# Substitutions in a nanobody modelled against a GNAT family acetyltransferase

The surface covered by this nanobody spanned helices, strands and loops of a GNAT family N-acetyltransferase from Pseudomonadota. It presented acidic side chains, arginines, hydrophobic patches and exposed backbone. All structures and outcomes described here were computed, and none was verified by measurement.

Target sequence: MLELKPLAEEKREWFISSLQWAFKQAMLDELAENEEIISREEIEATMKADTAQSLQIEYQGQPVAGAVVRIDEQTQRNCLDLFFVTANEHSKGFGLTAWQAIERHYPQTKIWETHTPYFEKRNIHFYVNKCGFKIVEFYHEKNPDPHSPNLQKNEQNSPLDEMFRFEKEMKTP

Starting nanobody sequence: QVQLVESGGALVQPGGSLRLSCAASTFTFLLSVLRWYRQAPGKEREWVAGMMTIGSRTSYEDSVKGRFTISRDDARNTVYLQMNSLKPEDTAVYYCNVNRGRQYWGQGTQVTVSS

Numbering runs sequentially along each chain and follows no antibody scheme. Each candidate carried substitutions in the binder and was compared with the reference, the best design up to that point.

## 1. R35S and I54Q

With R35S and I54Q, the predicted association deteriorated sharply. Binder R35 in CDR1 had only grazed target E141, while I54 in CDR2 had packed against target I37 and P117. The candidate could not be placed reliably on the target. A polar glutamine may have suited that hydrophobic patch poorly, although the loss of arginine could also have mattered.

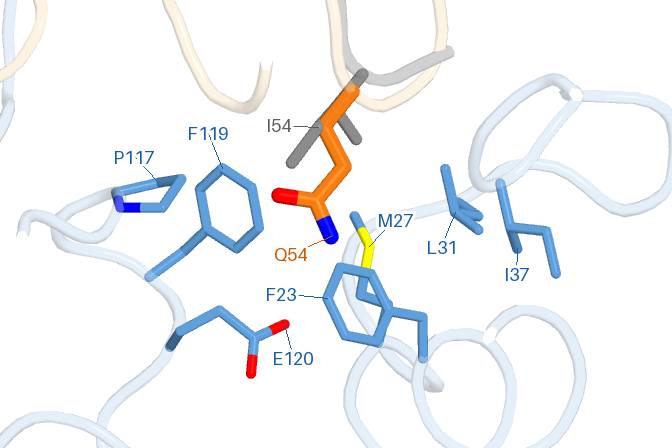
I54Q is shown near target F23, I37 and P117, with the old side chain gray, the new one orange and target residues blue. In every panel, a dashed line is a polar contact in that particular model; the text counts only contacts that most of the models share.

## 2. G101T and R102H

When G101T and R102H were applied, modelled contact weakened greatly. In CDR3, the backbone of G101 had hydrogen-bonded to target R165, and R102 had packed on that arginine while forming a salt bridge with target E113. No dependable pose emerged. Threonine restricts the backbone more than glycine, and histidine is shorter than arginine and mostly uncharged, so either could have disturbed the loop.

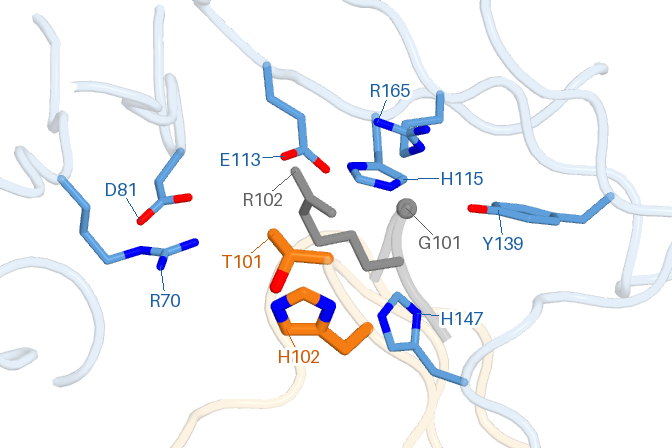
G101T and R102H are shown with target E113, H115 and R165.

## 3. L30V and R57V

L30V and R57V left the predicted affinity much worse. In CDR1, valine kept the backbone hydrogen bond to target H115 and the packing on T46, D81 and L82, but lost leucine's packing on E42 and H115. In CDR2, R57 had made a salt bridge with target E35 and a hydrogen bond to the E30 backbone, whereas V57 only brushed the target. A new hydrogen bond from binder R35 to the target D161 backbone apparently did not compensate.

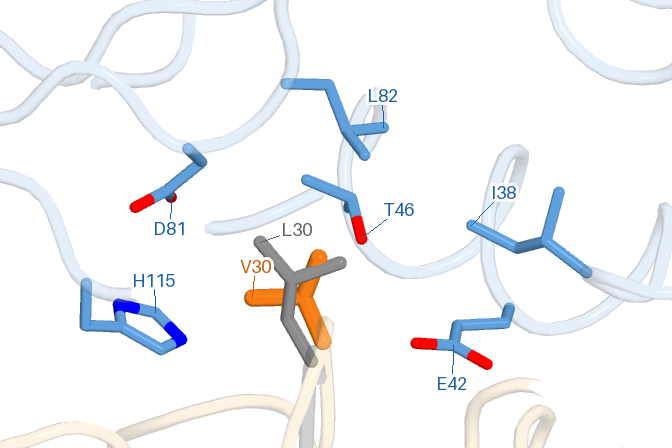
L30V is shown with target E42, T46, D81, L82 and H115.

## 4. F29L and L31N

The candidate carrying F29L and L31N fell far below the reference in the predictions. Both positions lay in CDR1. F29 had scarcely met target E42, but binder L31 had packed on target F23 and P117, with its backbone hydrogen-bonded to E42 and H115. The modelled placement became uncertain. Asparagine offered less hydrophobic surface, while replacing F29 might have altered the loop's internal support.

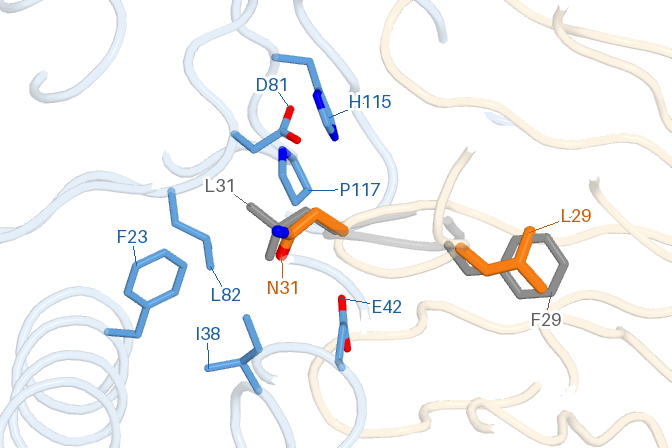
L31N and F29L are shown near target F23, E42, H115 and P117, with the variant overlaid on the earlier pose.

## 5. L30Y and R100Y

With L30Y and R100Y, computed association declined steeply. Binder L30 and CDR3 residue R100 had both packed on target H115 and bonded to it through their backbones, and R100 had formed a salt bridge with target D81. No convincing complex was obtained. The tyrosines removed a positive charge and may have crowded this shared site.

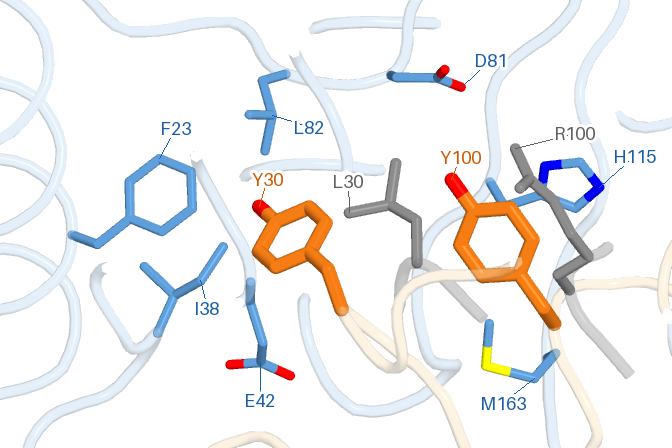
L30Y and R100Y are shown with target D81, L82 and H115.

## 6. L30P and R57K

Once L30P and R57K were introduced, contact was expected to be far weaker, and the binder found no secure position. Proline lacks an amide hydrogen and constrains the backbone, which could have disrupted the bond from position 30 to target H115. Lysine retained the charge of R57 but may not have reproduced its contacts with target E30 and E35.

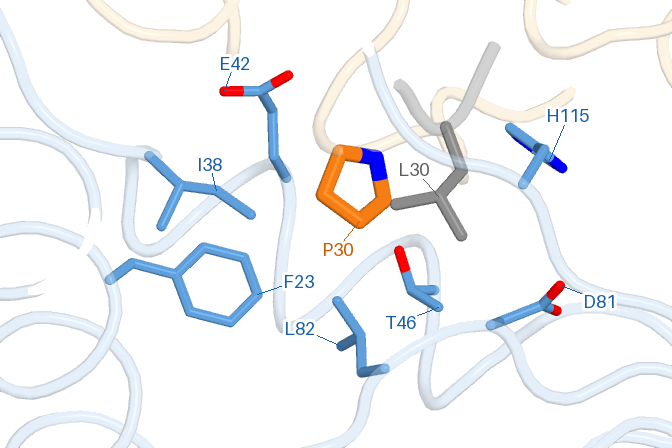
L30P is shown with target T46, D81, L82 and H115.

## 7. G50D and Q103S

G50D and Q103S improved the predicted affinity, and this candidate became the reference. In CDR3, S103 kept glutamine's packing on target Y139 and added a hydrogen bond to D145, as did binder framework residue W105. The shorter side chain may have let this region settle against the target. In CDR2, G50 had made no consistent contact, and D50 sat near the like charge of target D161. The contacts therefore pointed toward serine as the useful substitution, without isolating its effect.

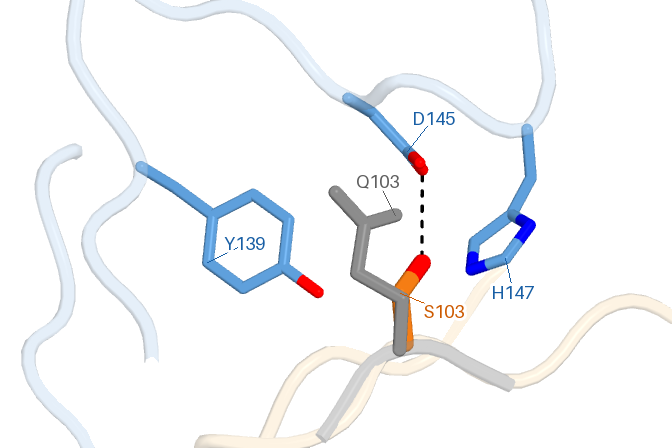
Q103S is shown with target Y139, D145 and H147.

## 8. V33M and M52R

The pair V33M and M52R was predicted to underperform the reference by a wide margin. In CDR1, M33 packed on target D161, which valine had only skimmed. In CDR2, R52 exchanged methionine's packing on target L160 for packing on F119 and a salt bridge with D161. Binder Y37, R45 and W105 also gained packing on a target loop.

However, binder L30 lost its packing on target H115, and backbone hydrogen bonds from R100 to H115 and from G55 to target E36 disappeared. The longer side chains may have shifted the binder at the expense of more valuable contacts.

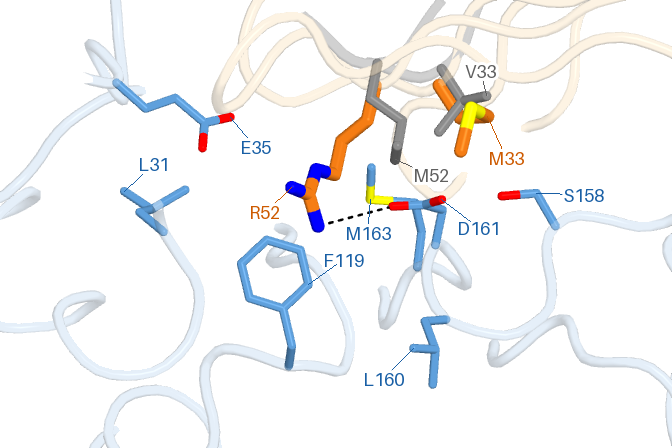
M52R and V33M are shown with target F119, L160, D161 and M163.

## 9. T53N and R100M

With T53N and R100M, the modelled association worsened severely, leaving no trustworthy pose. T53 in CDR2 had hydrogen-bonded to target E42, and asparagine would present its donor differently. Methionine kept much of the length of R100 but could not form its salt bridge with target D81.

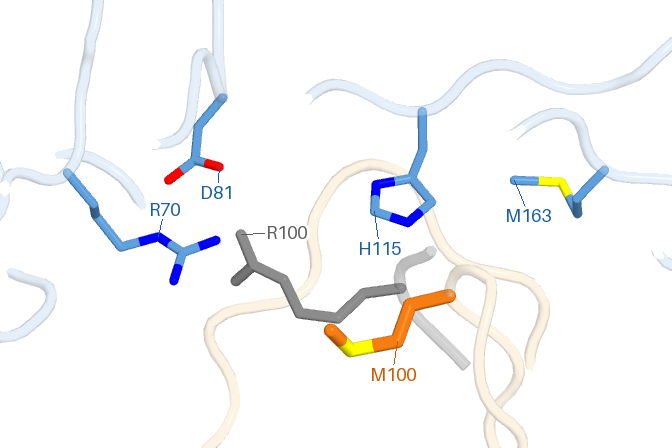
R100M is shown with target R70, D81, H115 and M163.

## 10. L30Y and S32P

When L30Y and S32P were combined, predicted contact weakened markedly and the orientation was unresolved. Binder L30 had fitted against target E42, D81, L82 and H115, where tyrosine may have been too bulky. S32 had made only glancing contact with target M163, but proline there could have distorted the adjoining CDR1 backbone.

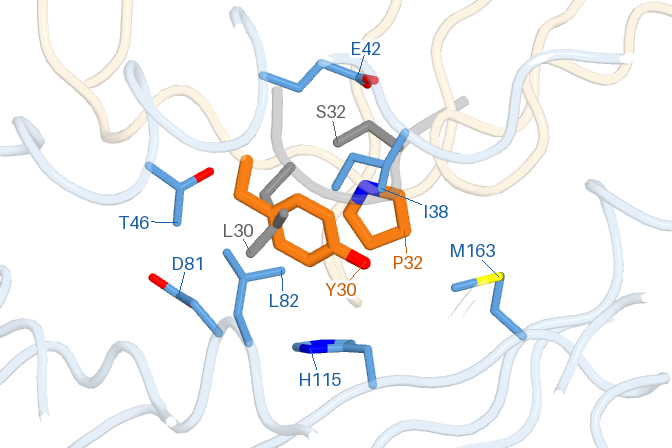
L30Y and S32P are shown with target D81, L82, H115 and M163.

## 11. M52H and R102D

M52H and R102D greatly reduced the expected affinity, and no reliable arrangement was found. Binder M52 had packed on target L160, while R102 in this reference had formed salt bridges with target E113 and E167. Aspartate would repel these glutamates, despite the nearby target arginines R77 and R165. Histidine also made position 52 more polar and less flexible.

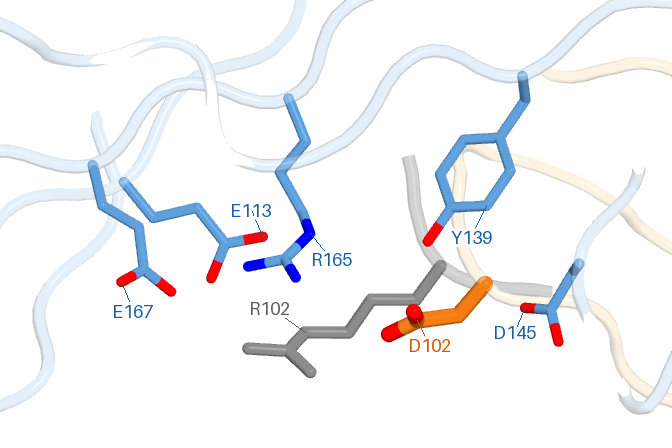
R102D is shown with target E113, R165 and E167.

## 12. I54F and G101T

The candidate with I54F and G101T trailed the reference substantially in the model and had no well-defined pose. Binder I54 had packed on target I37 and F119. Phenylalanine remained hydrophobic but may have had the wrong shape. G101T again accompanied a large decline, consistent with a need for glycine where the backbone met target R165.

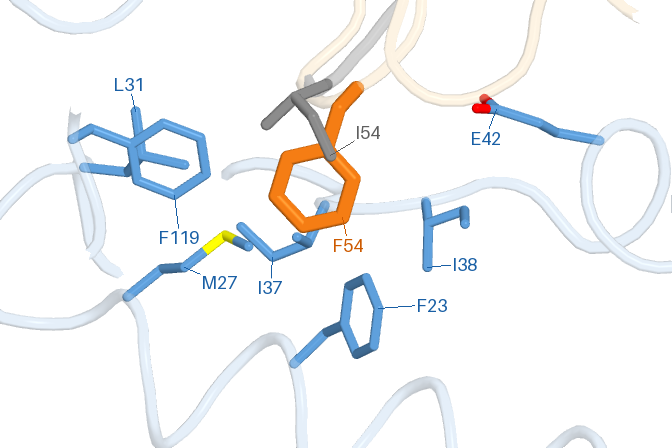
I54F is shown near target F23, M27, I37 and F119, with the variant overlaid on the earlier pose.

## 13. L31F and T53S

With L31F and T53S, predicted association fell off strongly and the placement was doubtful. Binder L31 had packed on target F23 and bonded through its backbone to E42 and H115, an arrangement that a rigid ring might have displaced. Serine retained the hydroxyl with which T53 could bond to target E42, so that contact offered no obvious explanation.

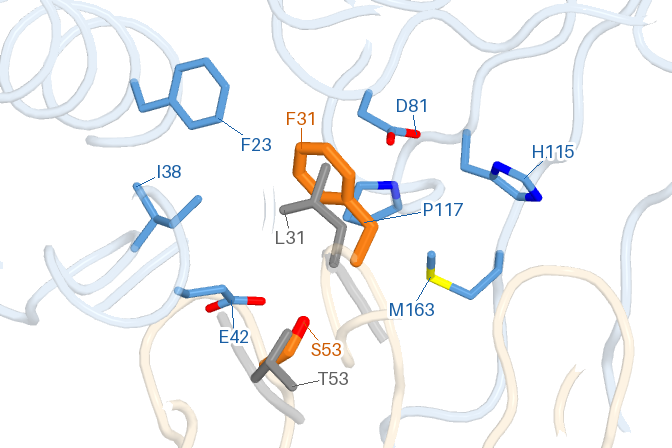
L31F and T53S are shown with target F23, E42 and H115.

## 14. L30T and D50G

When L30T and D50G were applied, modelled contact strengthened, giving a new reference that retained S103. T30 gave up leucine's packing on target E42 and H115 but kept the packing on D81 and L82 and the backbone bond to H115. It also packed on and hydrogen-bonded to target T46, a bond unavailable to the similarly shaped valine side chain tried earlier.

Binder L31 shifted its packing from target F23 to L82, and restoring G50 removed the like charge near target D161. Either substitution, or both, could have produced the gain.

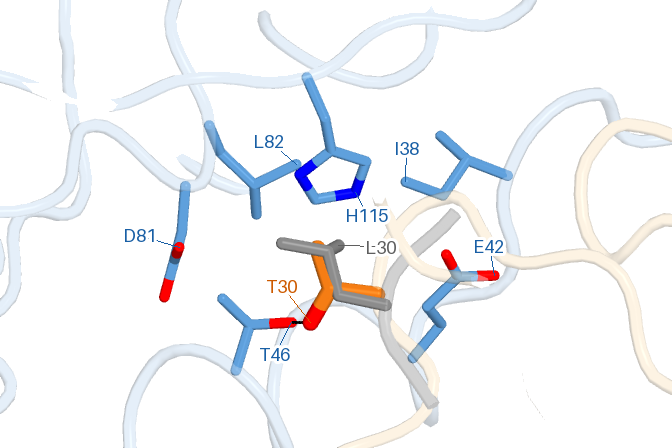
L30T is shown with target T46, D81, L82 and H115.

## 15. G55N and R102Y

G55N and R102Y made the computed affinity far worse, with no credible pose. The backbone of G55 in CDR2 had hydrogen-bonded to that of target I37, a close approach that a side chain might hinder. Tyrosine could not replace the salt bridges from R102 to target E113 and E167.

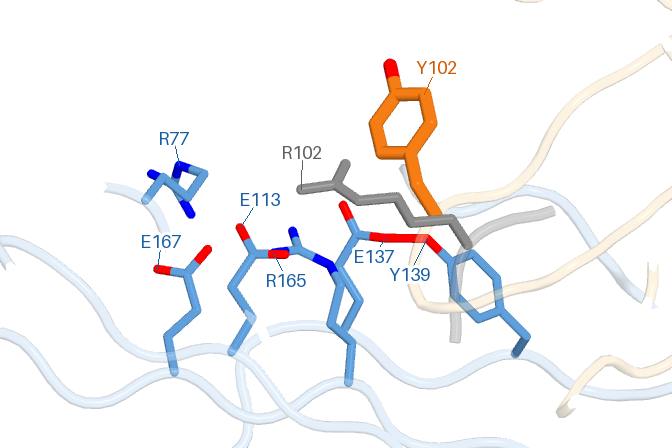
R102Y is shown with target E113, R165 and E167.

## 16. L31I and R100L

The pair L31I and R100L was predicted to perform far below the reference, and its position on the target remained unsettled. Binder L31 had packed on target L82, and isoleucine's branch near the backbone might have disturbed the bonds to E42 and H115. Leucine at position 100, like tyrosine and methionine before it, lacked the charge to pair with target D81.

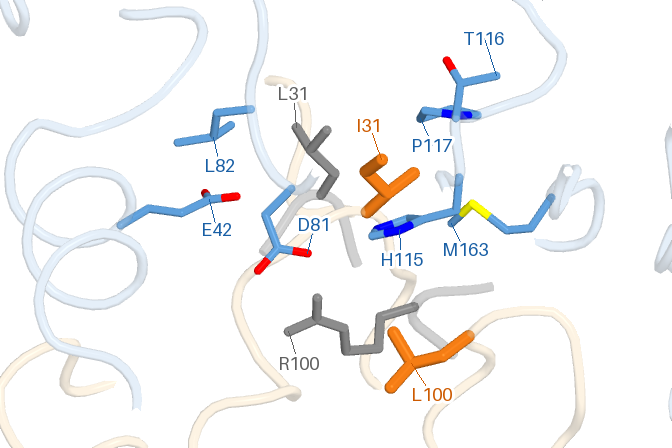
L31I and R100L are shown near target E42, D81, L82 and H115, with the variant overlaid on the earlier pose.

## What the predictions favored

Candidate 14 was the best design overall. It differed from the start by L30T and Q103S, was predicted to bind better, and had a confidently modelled interface.

Final nanobody sequence: QVQLVESGGALVQPGGSLRLSCAASTFTFTLSVLRWYRQAPGKEREWVAGMMTIGSRTSYEDSVKGRFTISRDDARNTVYLQMNSLKPEDTAVYYCNVNRGRSYWGQGTQVTVSS

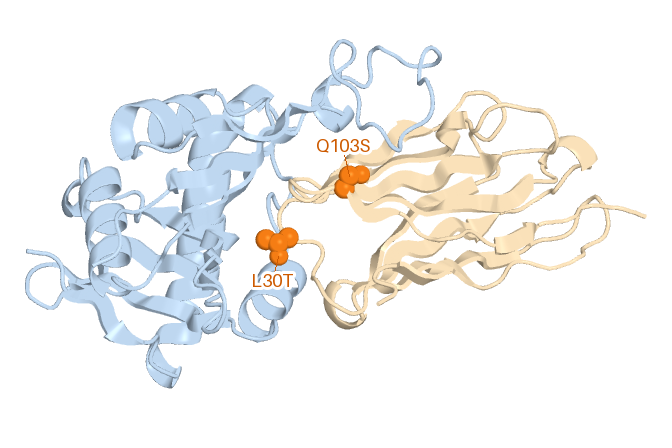
The final complex is shown with the target pale blue, the binder pale orange and side chains differing from the start as orange spheres.

Because substitutions came in pairs, individual preferences remained inferences. The predictions favored a CDR1 whose backbone bonded to target E42 and H115, with a small hydroxyl-bearing residue at position 30 facing target T46 and leucine at 31. In CDR2, they favored hydrophobic M52 near target F119 and L160, T53 bonding to E42, and I54 against F23, M27 and I37, with G55 allowing backbone pairing.

In CDR3, the favored pattern was arginine at 100 for target D81, glycine at 101 beside R165, arginine at 102 for E113 and E167, and serine at 103 for D145. The predictions argued against removing those arginines, replacing G55 or G101, putting proline or aromatic rings into the contacting stretch of CDR1, and gaining new contacts at the cost of the backbone bonds to target H115.